Client: How does a small helical binder cover exposed methionines and other greasy side chains while also accommodating the lysines and polar backbone groups among them? That is the problem at this site on a DUF4403 family protein from Prevotellaceae.

The target sequence is: MNCETLGVAEAGNLRYCQINDNIMKLAITYAELQNYVASHFHKTVNLGYVNGATVSVSVPIKVLGFTKSVSINLIVKKIEGTDLFLSYGGKMGIDMLVSPAISYAKKLVPEKAGWVEQMPGNIVKLRLGDIDKLQKVFEKLKLDNILFEQGNIGIEMSLVY

The starting minibinder, 63 residues long, is: SDEFEEIVRYFAENGAFKDPEAAYRFFVEFLDLLSDDDEDEDEEEYEERYRELKRRYFLSDEN

Consultant: Its first helix lies against target I61, V63 and P100, its second against target G93, M96 and L97, and its third against the target loop carrying K91 and M92. All structures here are computed models, and every binding outcome is a prediction drawn from them. Each variant is compared with the parent, the best design so far.

Client: What does F11→H do in the first helix?

Consultant: It is expected to enhance affinity, and this variant becomes the parent. Phenylalanine rests against target M96 and P100. Histidine still touches M96 and adds a hydrogen bond to its backbone, which suggests that a ring with a polar group suits this spot.

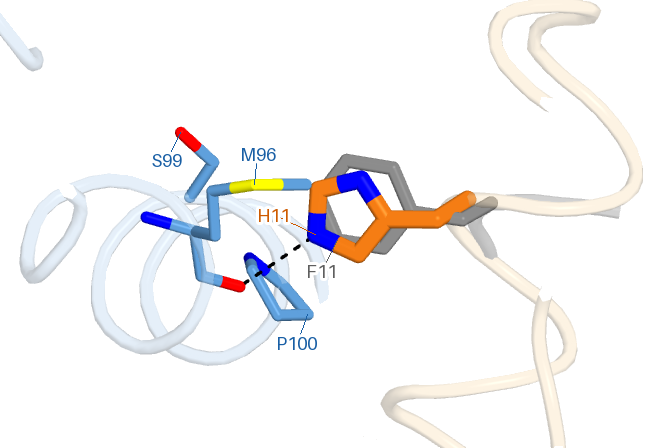
F11→H beside target M96, S99 and P100, with the old side chain gray, the new one orange and target residues blue. Each close-up shows one of several predicted models, with close polar atoms joined by dashes; some don't hold up in repeat predictions, and the text doesn't count them.

Client: And N63→Q, at the binder's tail?

Consultant: Predicted binding is about the same, so the parent stays. Neither amide makes a lasting contact with the target, leaving the extra length little to do.

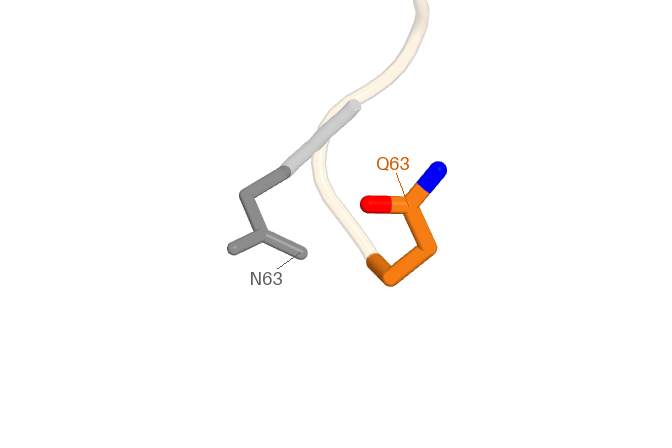
N63→Q, with no target residue near enough to draw.

Client: What about H11→Y?

Consultant: It scores level with the parent, and histidine stays. Tyrosine also hydrogen bonds to the backbone of target M96, and it reaches target P100 as well. That shared bond may be what sets both rings apart from phenylalanine.

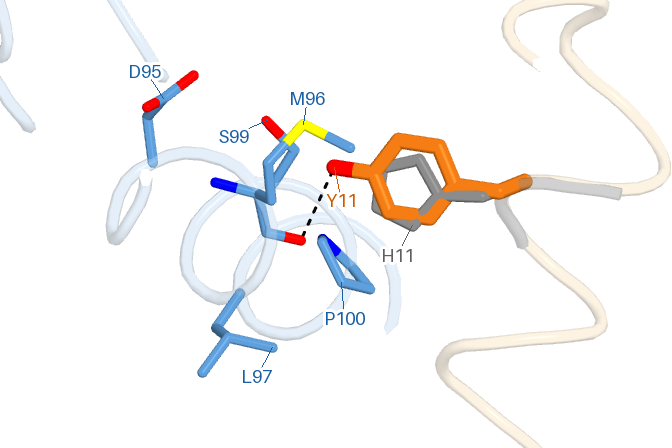
H11→Y among target D95, M96, L97, S99 and P100.

Client: How does F58→V fare, in the loop after the third helix?

Consultant: Expected affinity hardly moves, and the change is not kept. Phenylalanine touches target M96 and the shorter valine does not, so this contact appears dispensable, perhaps because other binder rings also surround that methionine.

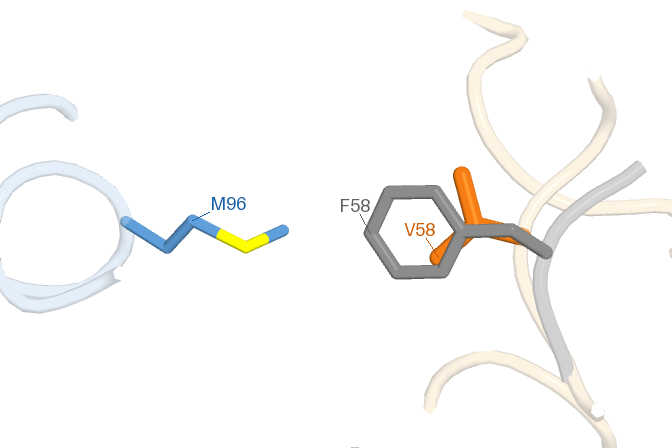
F58→V near target M96.

Client: What happens with F4→E in the first helix?

Consultant: The variant underperforms in silico and is dropped. Phenylalanine covers target I61 and V63, whereas glutamate reaches only V63, and binder S1 loses its backbone hydrogen bond with target K62. A carboxylate is probably a poor partner for this hydrophobic strand surface.

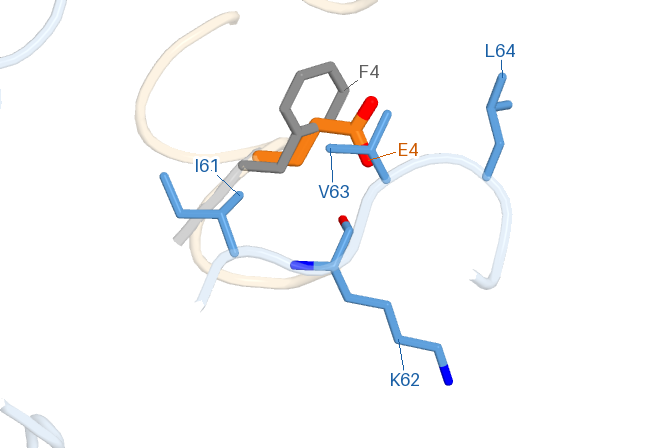
F4→E facing target I61, K62, V63 and L64.

Client: And S1→R, at the amino terminus?

Consultant: It scores alongside the parent, which stays. Serine hydrogen bonds to the backbone of target K62, while arginine finds no stable partner. That terminal attachment therefore seems to contribute little.

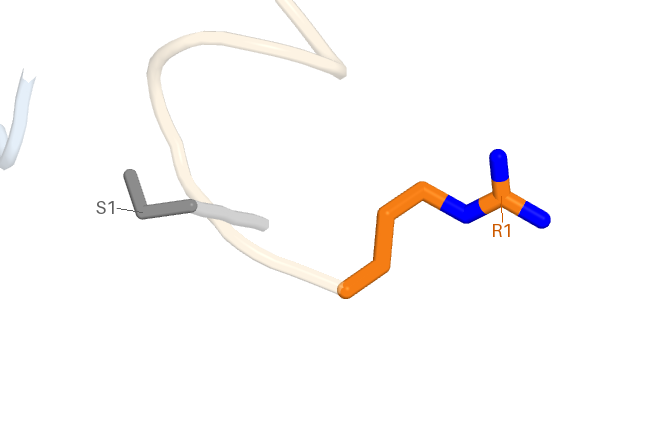
S1→R, with the old binder laid onto the new pose and no target residue close enough to show.

Client: Suppose D32→S, D37→E, E47→Q and Y50→N come together?

Consultant: Predicted binding is far weaker, and none is kept. Binder position 32 gives up its salt bridge to target K68. In the third helix, Y50 lies over target M92 and G93, but asparagine offers only a hydrogen bond to the M92 backbone. Binder Q47 still touches M92, and E37 just grazes target K91. The lost ring and salt bridge are plausible causes, though neither is isolated.

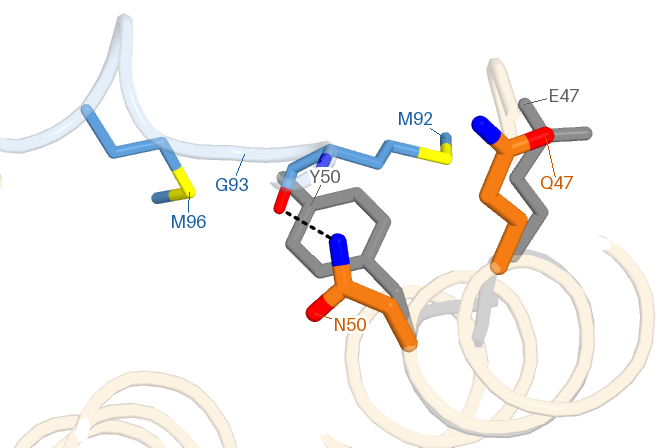
Y50→N and E47→Q by target M92, G93 and M96.

Client: What of E6→T, H11→Y, Y24→F and F58→A?

Consultant: Together they match the parent in silico and are not adopted. Position 6 trades a salt bridge with target K43 for contact with target Y104. Binder Y11 preserves the hydrogen bond to target M96, A58 falls short of that methionine, and either ring at 24 only brushes target L64.

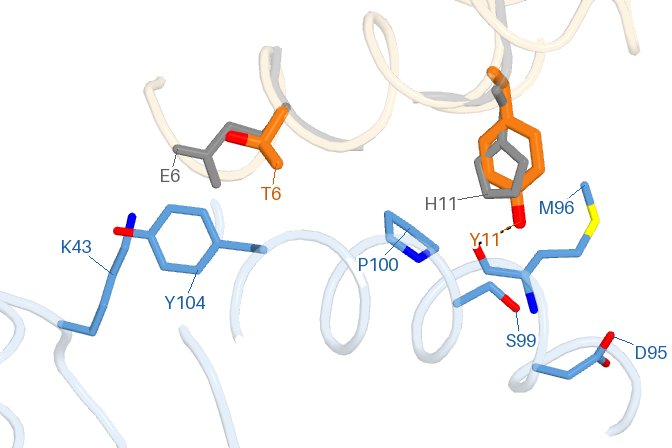
H11→Y and E6→T with target K43, D95, M96, S99, P100 and Y104.

Client: How about Y46→T in the third helix?

Consultant: That is expected to reduce affinity, so tyrosine stays. It lies against target K91 and M92 and hydrogen bonds to the M92 backbone, all of which threonine loses. Neighboring contacts shift too, with binder L34 leaving target I94. Threonine has a hydroxyl but apparently lacks the reach.

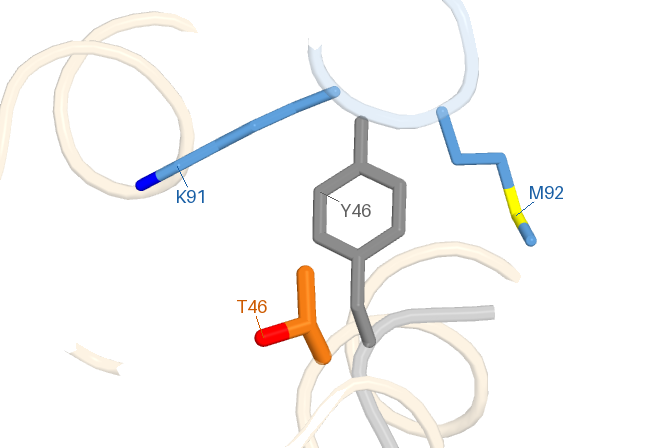
Y46→T next to target K91 and M92.

Client: And E6→M, H11→R and F30→Y along with Y46→T?

Consultant: This variant scores far below the parent and is discarded. Binder R11 hydrogen bonds to the target backbone at D95 and M96, and binder Y30 does so at M92, G93 and I94. However, position 46 again loses the target loop, and position 6 exchanges its salt bridge for contact with target Y104. Y46→T probably contributes, and added hydrogen bonds are evidently no guarantee of improvement.

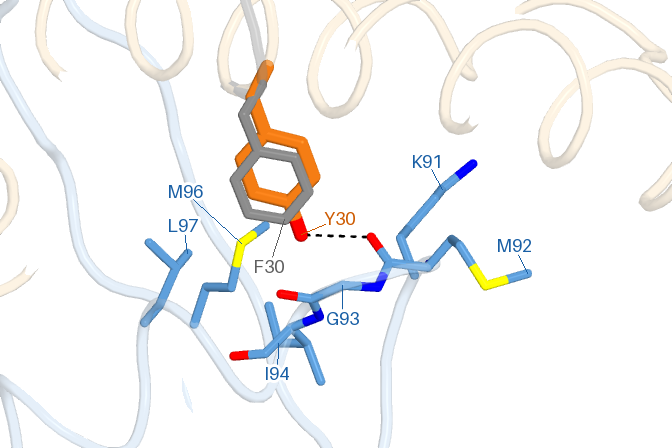
F30→Y amid target K91, M92, G93, I94, M96 and L97.

Client: What do A16→V, L31→I, R56→K and E62→F give?

Consultant: Stronger predicted binding, and all four pass into the new parent. In the second helix, L31 touches target I61 and L97, while isoleucine meets target I61, V63 and K68. Binder V28, L34 and S35 gain contacts with target L64, V70 and K68, respectively. The branched side chain may seat this helix better against the strands. The other changed positions have no persistent target contact, but their share cannot be separated out.

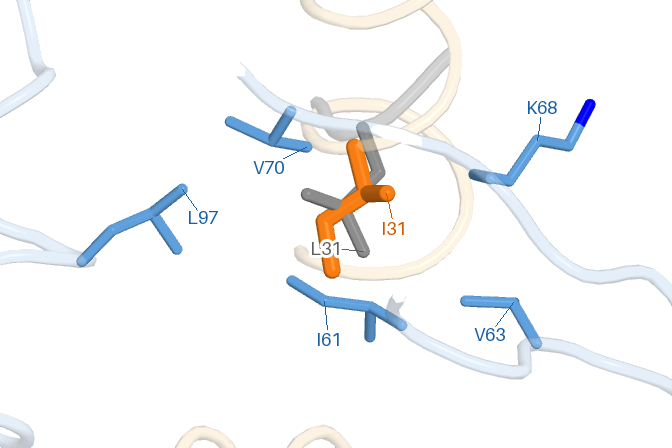
L31→I with target I61, V63, K68, V70 and L97.

Client: From that parent, what does E6→L do?

Consultant: It leaves expected affinity much as it is, and glutamate stays. The salt bridge to target K43 gives way to nonpolar contact with target P100 and Y104, seemingly an even trade.

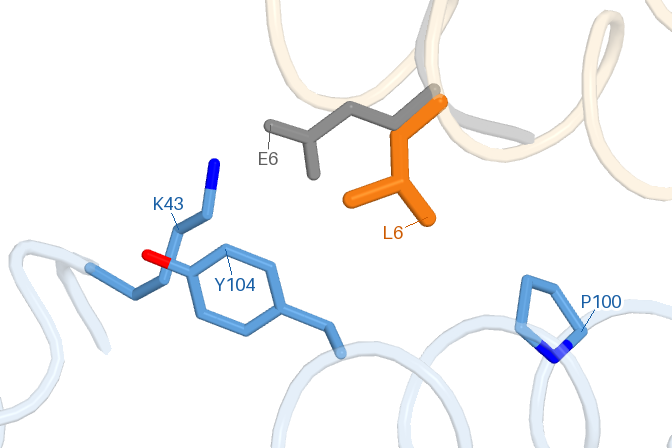
E6→L near target K43, P100 and Y104.

Client: What about E3→M, I7→D, F27→M and F30→Y?

Consultant: The set ties with the parent in silico and is left aside. Position 3 swaps its salt bridge with target K43 for contact with target V59 and I61. Binder D7 keeps target P100 but loses L97, and binder M27 only skims target M96 and L97. The new tyrosine hydrogen bonds to the backbone of target G93 and I94, so gains may be offsetting losses.

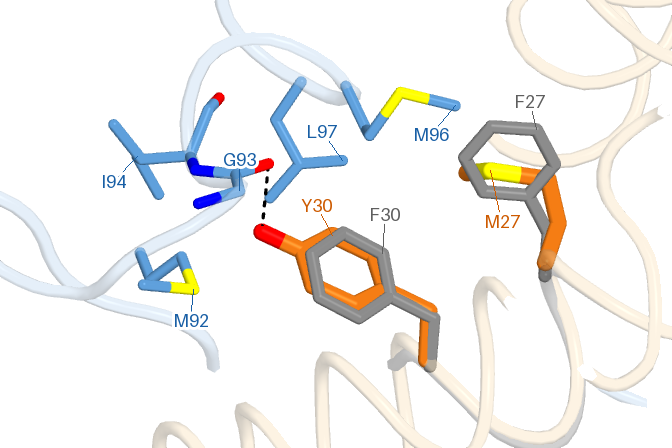
F30→Y and F27→M beside target M92, G93, I94, M96 and L97.

Client: And F58→M?

Consultant: No real difference is predicted, so the parent stands. Methionine touches target M96 as phenylalanine does. Taken with valine and alanine, this points to a tolerant position.

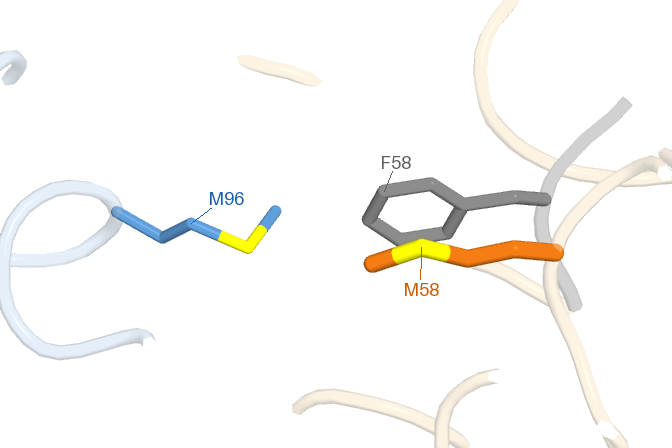
F58→M alongside target M96.

Client: Does reversing a charge with R25→E matter?

Consultant: The variant scores about the same and is not kept. Neither side chain engages the target steadily from this spot on the second helix, which may explain the indifference to charge.

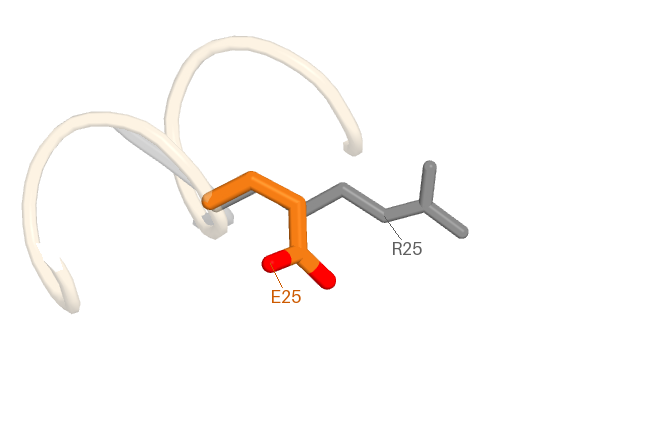
R25→E, with no target residue within drawing distance.

Client: How does L34→I compare?

Consultant: Predicted binding is essentially unchanged, and leucine remains. Both isomers reach from the second helix to target V70, I94 and L97, so this hydrophobic patch seems to accept either shape.

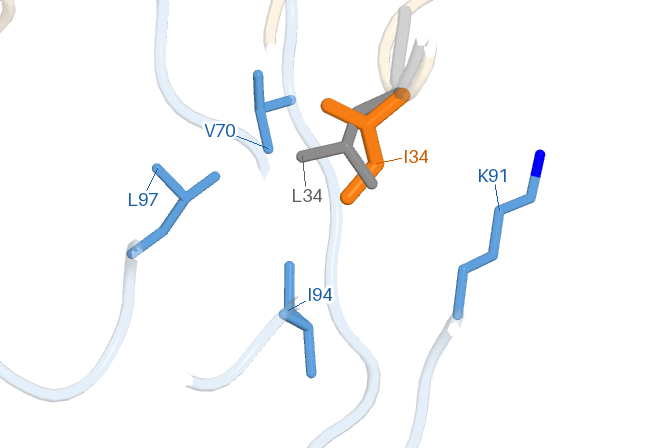
L34→I among target V70, K91, I94 and L97.

Client: What if H11→M, L34→V, S35→L and Y50→I are combined?

Consultant: They underperform by a wide margin in silico, and the parent stays. There, H11 hydrogen bonds to target M96, L34 meets the patch around target I94, S35 touches target K68, and Y50 covers target M92 and G93. The variant cannot be placed reliably on the target, so its contacts offer no explanation.

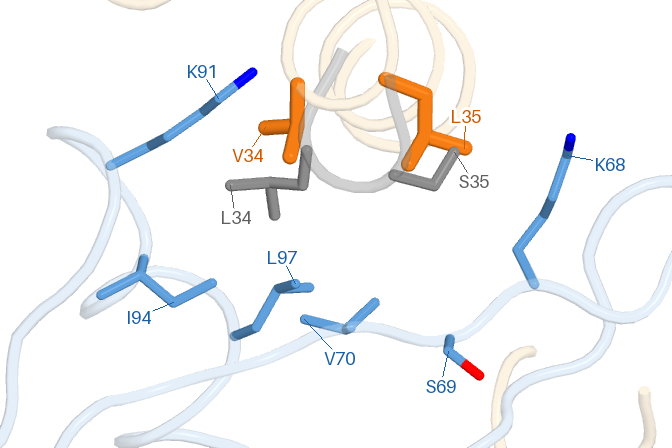
L34→V and S35→L with target K68, S69, V70, K91, I94 and L97.

Client: And V28→A in the second helix?

Consultant: It scores on a par with the parent, which keeps valine. Valine contacts target V63 and L64, whereas alanine scarcely reaches V63. Binder F4 also slips off target I61, so losing that contact alone probably does not explain the F4→E result.

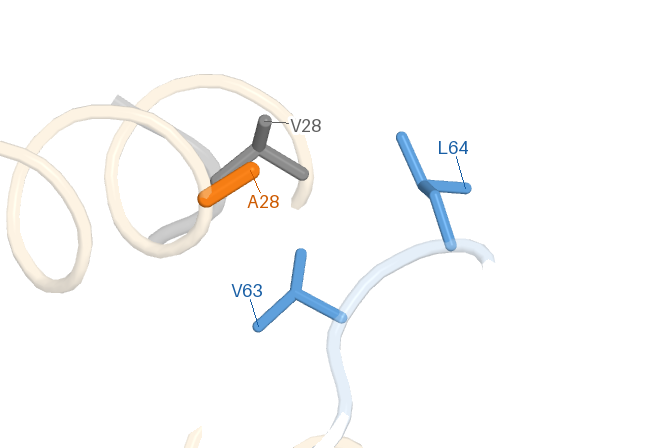
V28→A facing target V63 and L64.

Client: What comes of F4→Y, Y10→F, F26→L and D32→N?

Consultant: They are expected to reduce affinity sharply, and none is adopted. Binder Y4 and I31 both lose target I61, and N32 replaces the salt bridge to target K68 with a hydrogen bond. Binder F10 keeps tyrosine's contacts with target S99, P100 and S103, while position 26 loses a faint touch on target M96. Added polarity at 4 and lost charge at 32 are reasonable suspects, but neither is isolated.

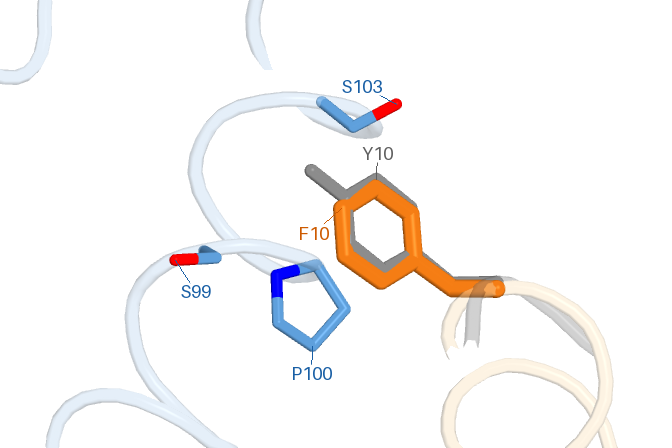
Y10→F against target S99, P100 and S103.

Client: Which design comes out best overall?

Consultant: The one carrying F11→H, A16→V, L31→I, R56→K and E62→F. It scores far above the start, and its interface is modeled with confidence.

Its sequence is: SDEFEEIVRYHAENGVFKDPEAAYRFFVEFIDLLSDDDEDEDEEEYEERYRELKRKYFLSDFN

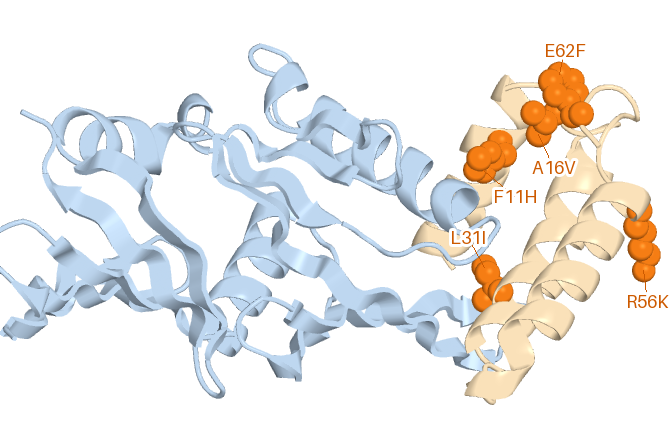
The whole final complex, with the target pale blue, the binder pale orange and side chains that differ from the start as orange spheres.

Client: So what does this target want from a binder?

Consultant: The predictions favor a hydrophobic face with polar groups placed to meet the target's backbone. That means histidine or tyrosine at binder position 11 for target M96, tyrosine at 46 for target K91 and M92, and phenylalanine at 4 for target I61 and V63. Leucine or isoleucine serves at 34. Isoleucine at 31, an acid at 32 facing target K68 and an aromatic ring at 50 also look favored, though that evidence comes only from combined changes.

Binder positions 1, 6, 25, 28, 58 and 63 tolerate the replacements tried. The predictions argue against putting an acid at 4, shrinking the tyrosines that cover the target's M92 loop, or relying on extra hydrogen bonds elsewhere to make up for leaving that loop uncovered.